Scientist: A phenylalanine sits near the end of a helix, among lysines and a glutamate, on our target, bacterial ribulose-phosphate 3-epimerase. The binder is a nanobody, numbered sequentially rather than by an antibody scheme.

The target: MLNSKILIAPSILSADFSDLKNEIKKVEDAGADWIHVDVMDGSFVPNITIGAPVVKCIRKITKLPLDVHLMIVDPDKHIKDFASAGADIITVHAEACKHLQRTLALIKEFGCKAGVSFNPHTPVDLLKYVLEIVDLVLLMTVNPGFGGQTFISSVVPKISEVKKMFQDANLTEKYIEVDGGINTNTAPIVRSAGANVLVAGNAIYGLKTQSEIQQTINKMKA

The starting nanobody: QVQLQESGGGLVQPGGSLRLSCAASGSIFEIYSMGWYRQVPGKERELVATIADSGTTYFADSARGRFTISRGNAKNTVYLQMNNLKPEDTAVYYCWSVPSSPHEFRTWGQGTQVTVSS

Predicted starting complex, target first:
Amino acid sequence: MLNSKILIAPSILSADFSDLKNEIKKVEDAGADWIHVDVMDGSFVPNITIGAPVVKCIRKITKLPLDVHLMIVDPDKHIKDFASAGADIITVHAEACKHLQRTLALIKEFGCKAGVSFNPHTPVDLLKYVLEIVDLVLLMTVNPGFGGQTFISSVVPKISEVKKMFQDANLTEKYIEVDGGINTNTAPIVRSAGANVLVAGNAIYGLKTQSEIQQTINKMKA
Amino acid sequence: QVQLQESGGGLVQPGGSLRLSCAASGSIFEIYSMGWYRQVPGKERELVATIADSGTTYFADSARGRFTISRGNAKNTVYLQMNNLKPEDTAVYYCWSVPSSPHEFRTWGQGTQVTVSS
């Protein structure tokens, strides 16, 4: 039986980095469930963003789960630092892992929930060999590296494929996360396909007031 | 809810030994890994050691060779044996655990003070 509760994880990539304390409190007070942290190294993706020192600062600001998404090469080298910084979930890209099962085990050994992410073009077939150890599957609905991109609807069947894999294996407590172009228009589509964690950047941080943010969060959960 | 209870802290002279214990209770889920962090006032937390259900361990460079970590037979208790203690080991030591369930995040104990001074 799948987890039916929908979680909203605002991506601070879209926040004002000069004022992270207020930006995080604003979404927390508006009812956000997780804080999504996009880590980019300039090699796996074109941009460089946030490292473990920034995660340490964020940890002091909020008690919400920190959903750390590593868009980096050689992620094994960095897992300890992000876990020590206070990450609750560490998600690595399948495309960046030579030994995915070992990497997922390493994440869990350092006390974090283990996630694996797939770029839009990457098939999810390899998931069948790590279904039990993984806590979360993140399906990118844009190509990673930049905020503000348009949702890639051809990923939607992949969401349903992952849901079926978990159902068939009787692993109904796992998370299916989506990131990229998620807003009040695309949220119903991904929820219907089986996603239960929705990452939203500009759809949340582009709004002016806490009340508008709360209303948008509630609508995306509907 | 997992609840963690530490014990075994105290005052010890340089070169001495302490054994910290931590017991997890209240969980209906298997615990995947347990471990220890420490924090010196005014400084950031430092990971000290971890142990997984499989028996796989990790030690920070500052602890390797001097500390050992083990789990009790019931696997809901973790021990940190600290030998050849130095003044820089003075800190509050926090136990942590993470259940196997995806919905249960890492939890922390209240901490136990270790003081190494002459």

Colleague: That is the target's Phe110. Every structure and outcome here is computed, not measured.

Scientist: In the binder's CDR1, Tyr32 rests on target Lys108, while Ser33 hydrogen-bonds to that lysine's backbone and touches Glu109. Will Tyr32Arg/Ser33Arg let it engage more strongly?

Colleague: No, far less strongly, by prediction. Arg33 still touches Glu109, but the backbone bond goes, and Arg32 puts a positive charge beside Lys108. Repulsion probably contributes.

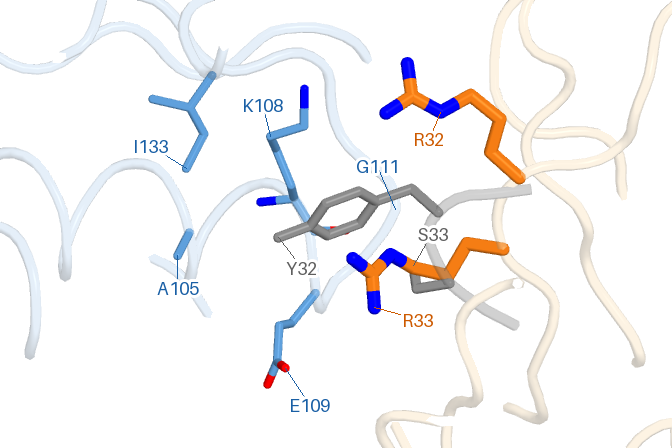
Tyr32Arg/Ser33Arg near target Lys108 and Glu109, with old side chains gray, new ones orange and target residues blue. Here and below, any dashes link polar atoms that lie close in one sampled model; the discussion ignores those that don't recur across predictions.

Scientist: Does Thr56His/Pro102Gly/Phe105Leu improve or worsen binding? Thr56, in CDR2, touches target Glu109. In CDR3, Pro102 meets the target's Asp135, Glu173, Lys174 and Tyr175, and Phe105 nestles against its Trp34, Pro65, Asp88, Ile89 and Lys113.

Colleague: It is predicted to worsen it greatly, with no reliable docking. Leucine may underfill that largely hydrophobic patch, and glycine may loosen the loop.

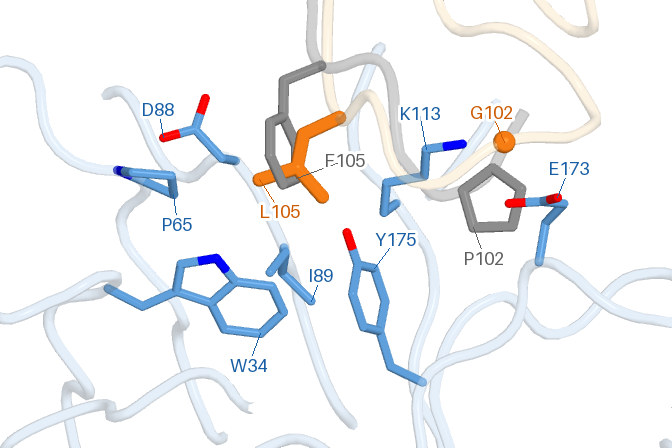
Pro102Gly/Phe105Leu with target Trp34, Pro65, Ile89 and Tyr175.

Scientist: Ser33Ile/Phe105Gln changes the serine bonded to target Lys108 and the ring against target Trp34. Tighter, looser or the same?

Colleague: Much looser, as modelled, and the binder's placement is uncertain. Polar glutamine seems ill suited to that patch, though isoleucine also removes a hydroxyl.

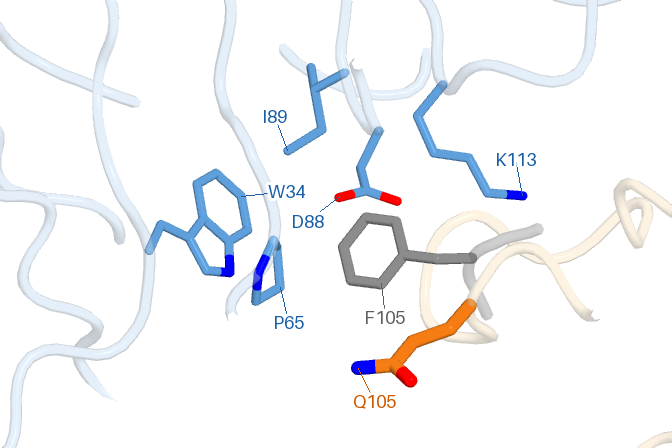
Phe105Gln, laid onto the reference pose, with target Trp34, Pro65 and Ile89.

Scientist: Does Ser33Asp/Tyr58Phe/Val98Ile leave affinity intact? Besides Ser33's bond, Tyr58 in CDR2 lies against target Lys80 and Phe110, and Val98 in CDR3 against Gly111.

Colleague: No, predicted affinity drops sharply. Asp33 has no stable contact, Phe58 shifts to target Glu109, and Ile98 only grazes Gly111 through Lys113. Aspartate may be unwelcome near a backbone carbonyl and a glutamate.

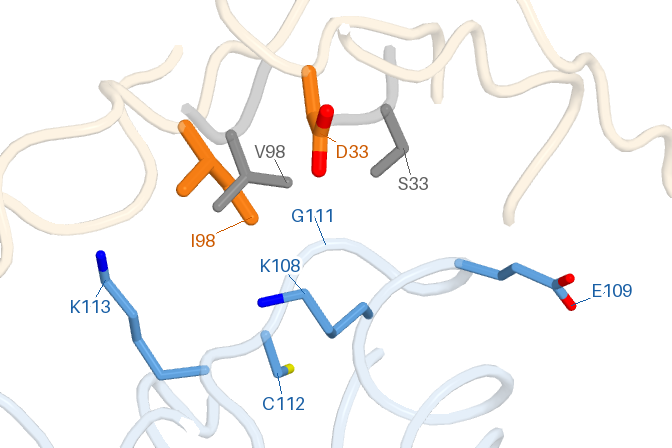
Ser33Asp/Val98Ile with target Lys108, Glu109 and Gly111.

Scientist: What does Ser100Thr/Ser101His do? In CDR3, Ser100 brushes target Lys113 and Asp135, and Ser101's backbone bonds to Lys113.

Colleague: It strengthens predicted binding and becomes the reference, our best design so far. Thr100 remains peripheral. His101 keeps the backbone bond and reaches target Glu173. That added reach may explain the gain, although binder residues 102 and 103 lose some packing.

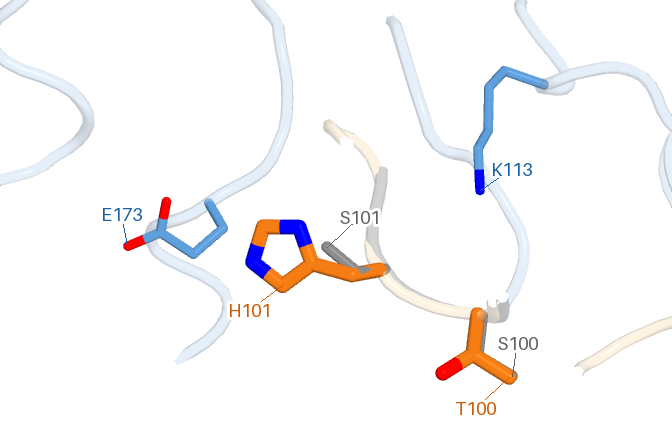
Ser100Thr/Ser101His with target Lys113 and Glu173.

Scientist: Will Thr56Arg/Pro102Asp give stronger engagement? Thr56 touches target Glu109, and Pro102 now lies against Asp135 and Glu173.

Colleague: No, the prediction is far weaker, without a trustworthy pose. Asp102 would face two acidic target residues, a plausible source of repulsion.

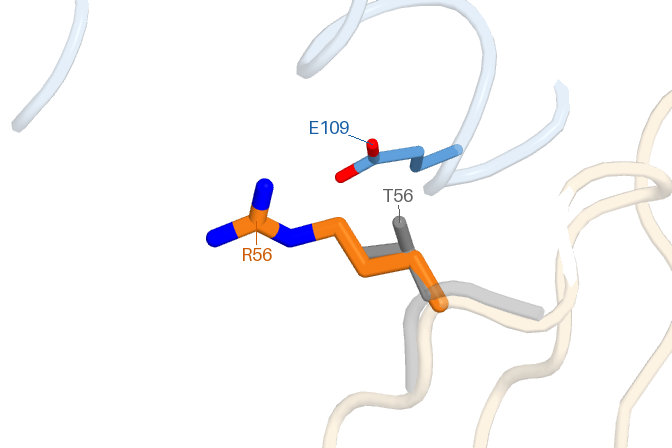
Thr56Arg, laid onto the reference pose, beside target Glu109.

Scientist: And Thr56Arg/Phe105Glu, changing that threonine by target Glu109 and the ring on Trp34 and Ile89: better or worse?

Colleague: Far worse, by prediction, with no settled pose. Burying a carboxylate near target Asp88 is probably costly. Arg56 might be expected to pair with Glu109, but neither design shows its effect alone.

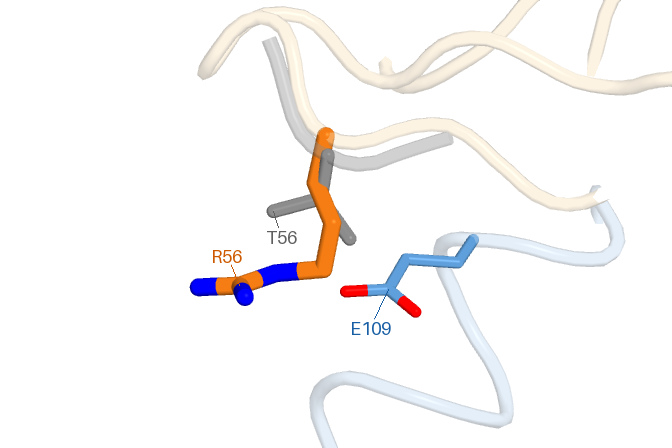
Thr56Arg beside target Glu109, with this variant placed on the reference pose.

Scientist: Give a verdict on Tyr58Met/Arg106Lys. Tyr58 touches target Lys80 and Phe110. Arg106, in CDR3, rests on target Gly111 and bonds to the backbones of Ala83, Ala87 and Phe110.

Colleague: Much looser, in the prediction. Met58 touches the target's Leu106 and Phe110, while Lys106 keeps only the Gly111 contact. Charge alone seems insufficient: arginine's broad guanidinium group can donate hydrogen bonds to several carbonyls at once.

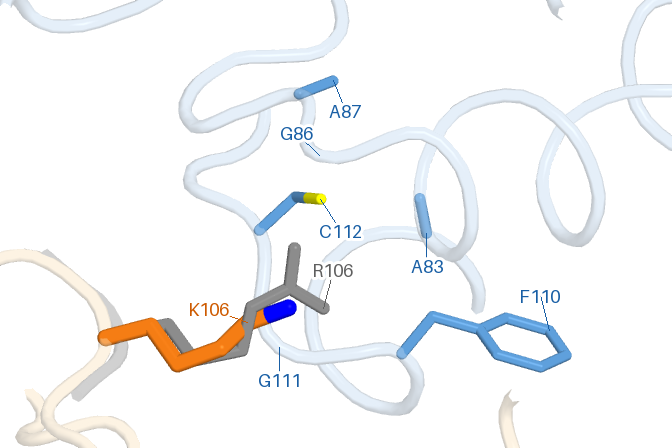
Arg106Lys with target Ala83, Ala87, Phe110 and Gly111.

Scientist: Is affinity intact after Tyr58His/Val98Leu/Pro102Ala? The old residues touch, respectively, the target's Lys80 and Phe110, its Gly111, and its Asp135 and Glu173.

Colleague: Predicted affinity actually increases, making this the reference. His58 stays on Phe110 and hydrogen-bonds to target Glu109. Leu98 spreads across target Lys108, Gly111, Cys112 and Lys113, and Ala102 adds Lys174. Leucine's longer reach and the new bond plausibly help, but the credit can't be divided.

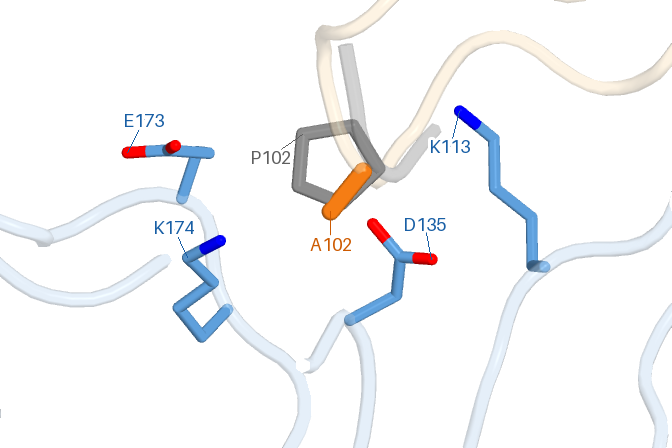
Pro102Ala with target Asp135, Glu173 and Lys174.

Scientist: What does His58Trp/His101Tyr/Arg106Leu do? His58 bonds to target Glu109, His101 meets Lys113 and Glu173, and Arg106's backbone partners now include Gly111.

Colleague: It greatly weakens modelled binding. Tyr101 keeps both contacts, but Trp58 lies on target Lys80 and Phe110 without the Glu109 bond. The binder's Leu106 merely touches Gly111. The lost hydrogen bonds are the likely cost.

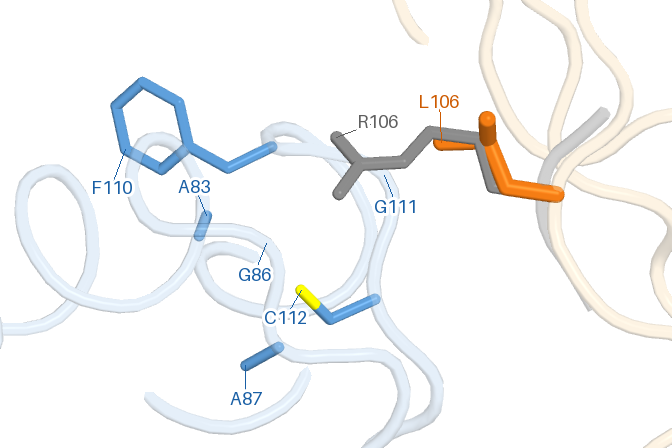
Arg106Leu with target Ala83, Ala87 and Gly111.

Scientist: Will Tyr32Gly/His58Asn/Arg106Leu engage more strongly? Tyr32 leans on target Lys108, His58 on Glu109 and Phe110, and Arg106 holds the target's backbone.

Colleague: No, far less strongly, as computed. Asn58 preserves histidine's contacts, so suspicion falls on Gly32, which loses touch, and on leucine, whose side chain cannot hydrogen-bond.

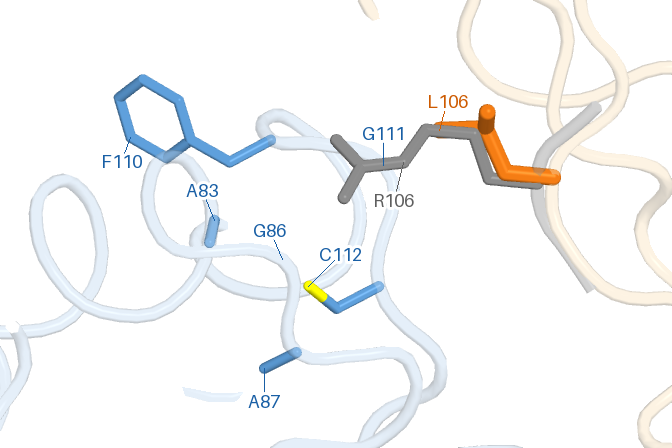
Arg106Leu with target Ala87, Phe110 and Gly111.

Scientist: Does Leu98Lys/Thr100Ile/Arg106Gly help or hurt? Leu98 covers target Lys108 and Gly111 through Lys113, Thr100 skims Lys113 and Asp135, and Arg106 makes its backbone bonds.

Colleague: It is predicted to hurt badly, and no dependable pose emerges. Lys98 would sit between two target lysines while the arginine disappears. Either could be responsible.

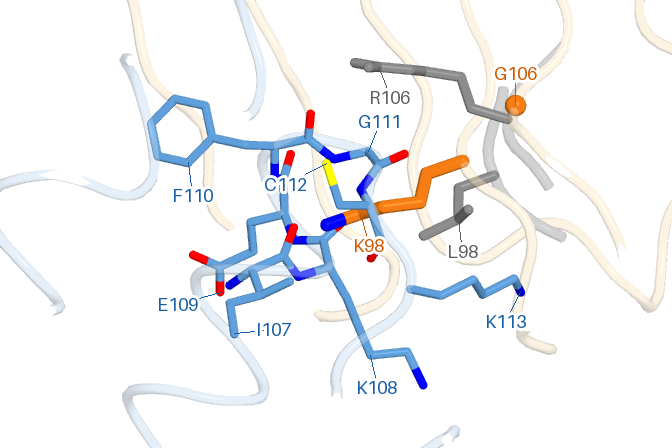
Leu98Lys/Arg106Gly, laid onto the reference pose, with target Lys108, Gly111 and Lys113.

Scientist: Your verdict on Thr56Val/Trp96Met/Arg106Gln? Thr56 touches target Glu109, Trp96 in CDR3 covers Phe110 and Gly111, and Arg106 bonds to the backbone there and at Ala83 and Ala87.

Colleague: Looser, by prediction. Val56 keeps its contact, but Met96 loses Phe110, and Gln106 only brushes target Ala87, Asp88 and Gly111. Both smaller side chains seem to fall short.

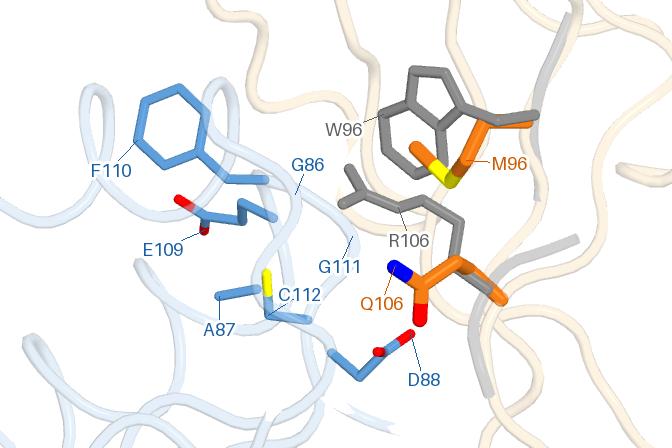
Trp96Met/Arg106Gln with target Ala87, Phe110 and Gly111.

Scientist: Does Phe29Tyr/Glu30Pro/His103Gly leave affinity intact? The two CDR1 residues have no lasting target contact. His103, in CDR3, touches target Tyr175 and bonds to Asn3 and the Glu173 backbone.

Colleague: Predicted affinity actually rises, and this becomes the reference. Tyr29 and Pro30 stay off the target, and Gly103 just skims its Leu2 and Tyr175. However, His101 now touches Leu2 and bonds to Glu173, and Ala102 trades Glu173 for Tyr175. Glycine may let the loop settle, though indirect CDR1 effects remain possible.

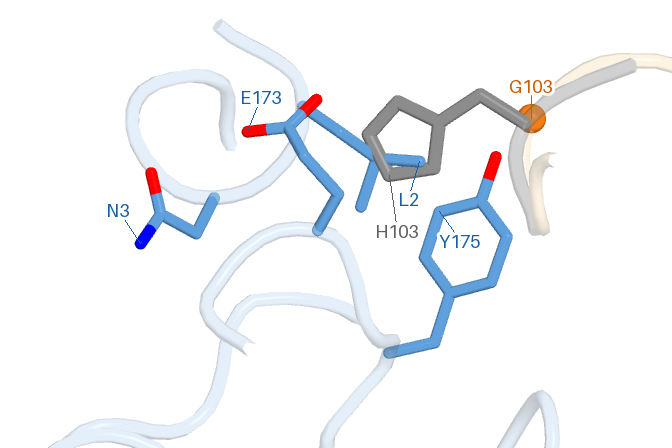
His103Gly with target Leu2, Asn3, Glu173 and Tyr175.

Scientist: What does Tyr32Gly/Phe105Met/Arg106Thr do? It changes the tyrosine on target Lys108, the ring in the Trp34 patch and the backbone-bonding arginine.

Colleague: It weakens predicted binding. Gly32 loses contact. Met105 keeps target Trp34, Pro65 and Ile89 but misses Asp88 and Lys113, and Thr106 bonds only to Gly111's backbone. These look like partial substitutes.

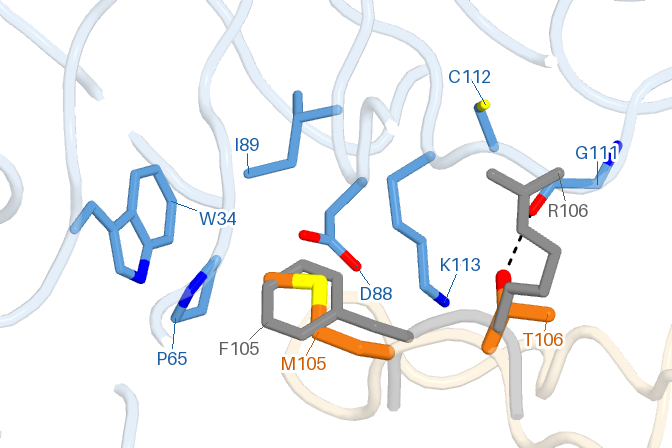
Phe105Met/Arg106Thr with target Trp34, Ile89 and Gly111.

Scientist: Will Ser33Gly/Gly103Arg/Arg106Ser engage more strongly? Ser33 bonds to target Lys108's backbone, Gly103 skims Leu2 and Tyr175, and Arg106 bonds to Ala83, Ala87 and Phe110.

Colleague: No, far less strongly, as modelled. Arg103 touches target Tyr175 and gains backbone bonds to Glu173 and Lys174. But Gly33 loses contact and Ser106 bonds only to Gly111, losses that probably outweigh those gains.

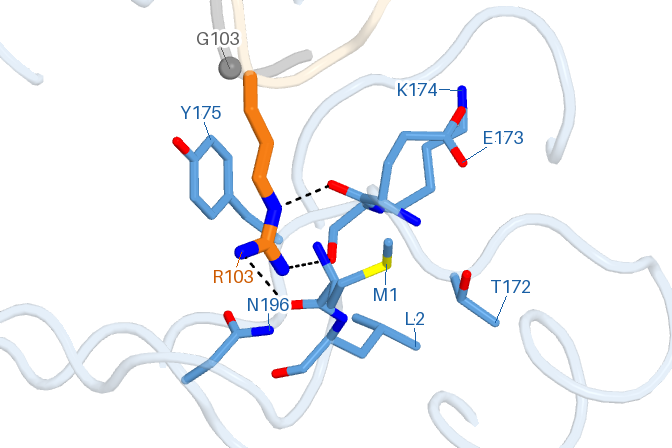
Gly103Arg with target Glu173, Lys174 and Tyr175.

Scientist: Which design comes out best?

Colleague: The one combining Ser100Thr/Ser101His, Tyr58His/Val98Leu/Pro102Ala and Phe29Tyr/Glu30Pro/His103Gly. Its interface is confidently modelled, and its predicted binding is far better than the start's.

Its sequence: QVQLQESGGGLVQPGGSLRLSCAASGSIYPIYSMGWYRQVPGKERELVATIADSGTTHFADSARGRFTISRGNAKNTVYLQMNNLKPEDTAVYYCWSLPTHAGEFRTWGQGTQVTVSS

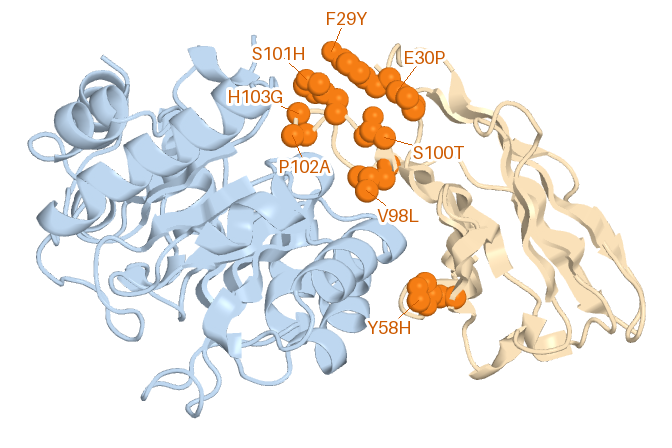
The final complex, with the target pale blue, the binder pale orange and side chains that differ from the start as orange spheres.

Scientist: So what does this target want from a binder?

Colleague: The predictions favor Arg106 to bond with the target's backbone, aromatic Phe105 against its Trp34, Pro65 and Ile89, and Trp96 over its Phe110. They favor keeping the binder's Tyr32 and Ser33 at target Lys108, and CDR3's backbone bonds to Lys113.

The better designs add a hydrogen-bonding histidine at binder position 58 by target Glu109, another at 101 by Glu173, hydrophobic leucine at 98 and small residues at 102 and 103.

The predictions disfavor positive charge at binder positions 32 and 98, negative charge at 33, 102 and 105, and every replacement tried for Phe105 or Arg106. Since swaps always come in groups, each single-position preference remains an inference.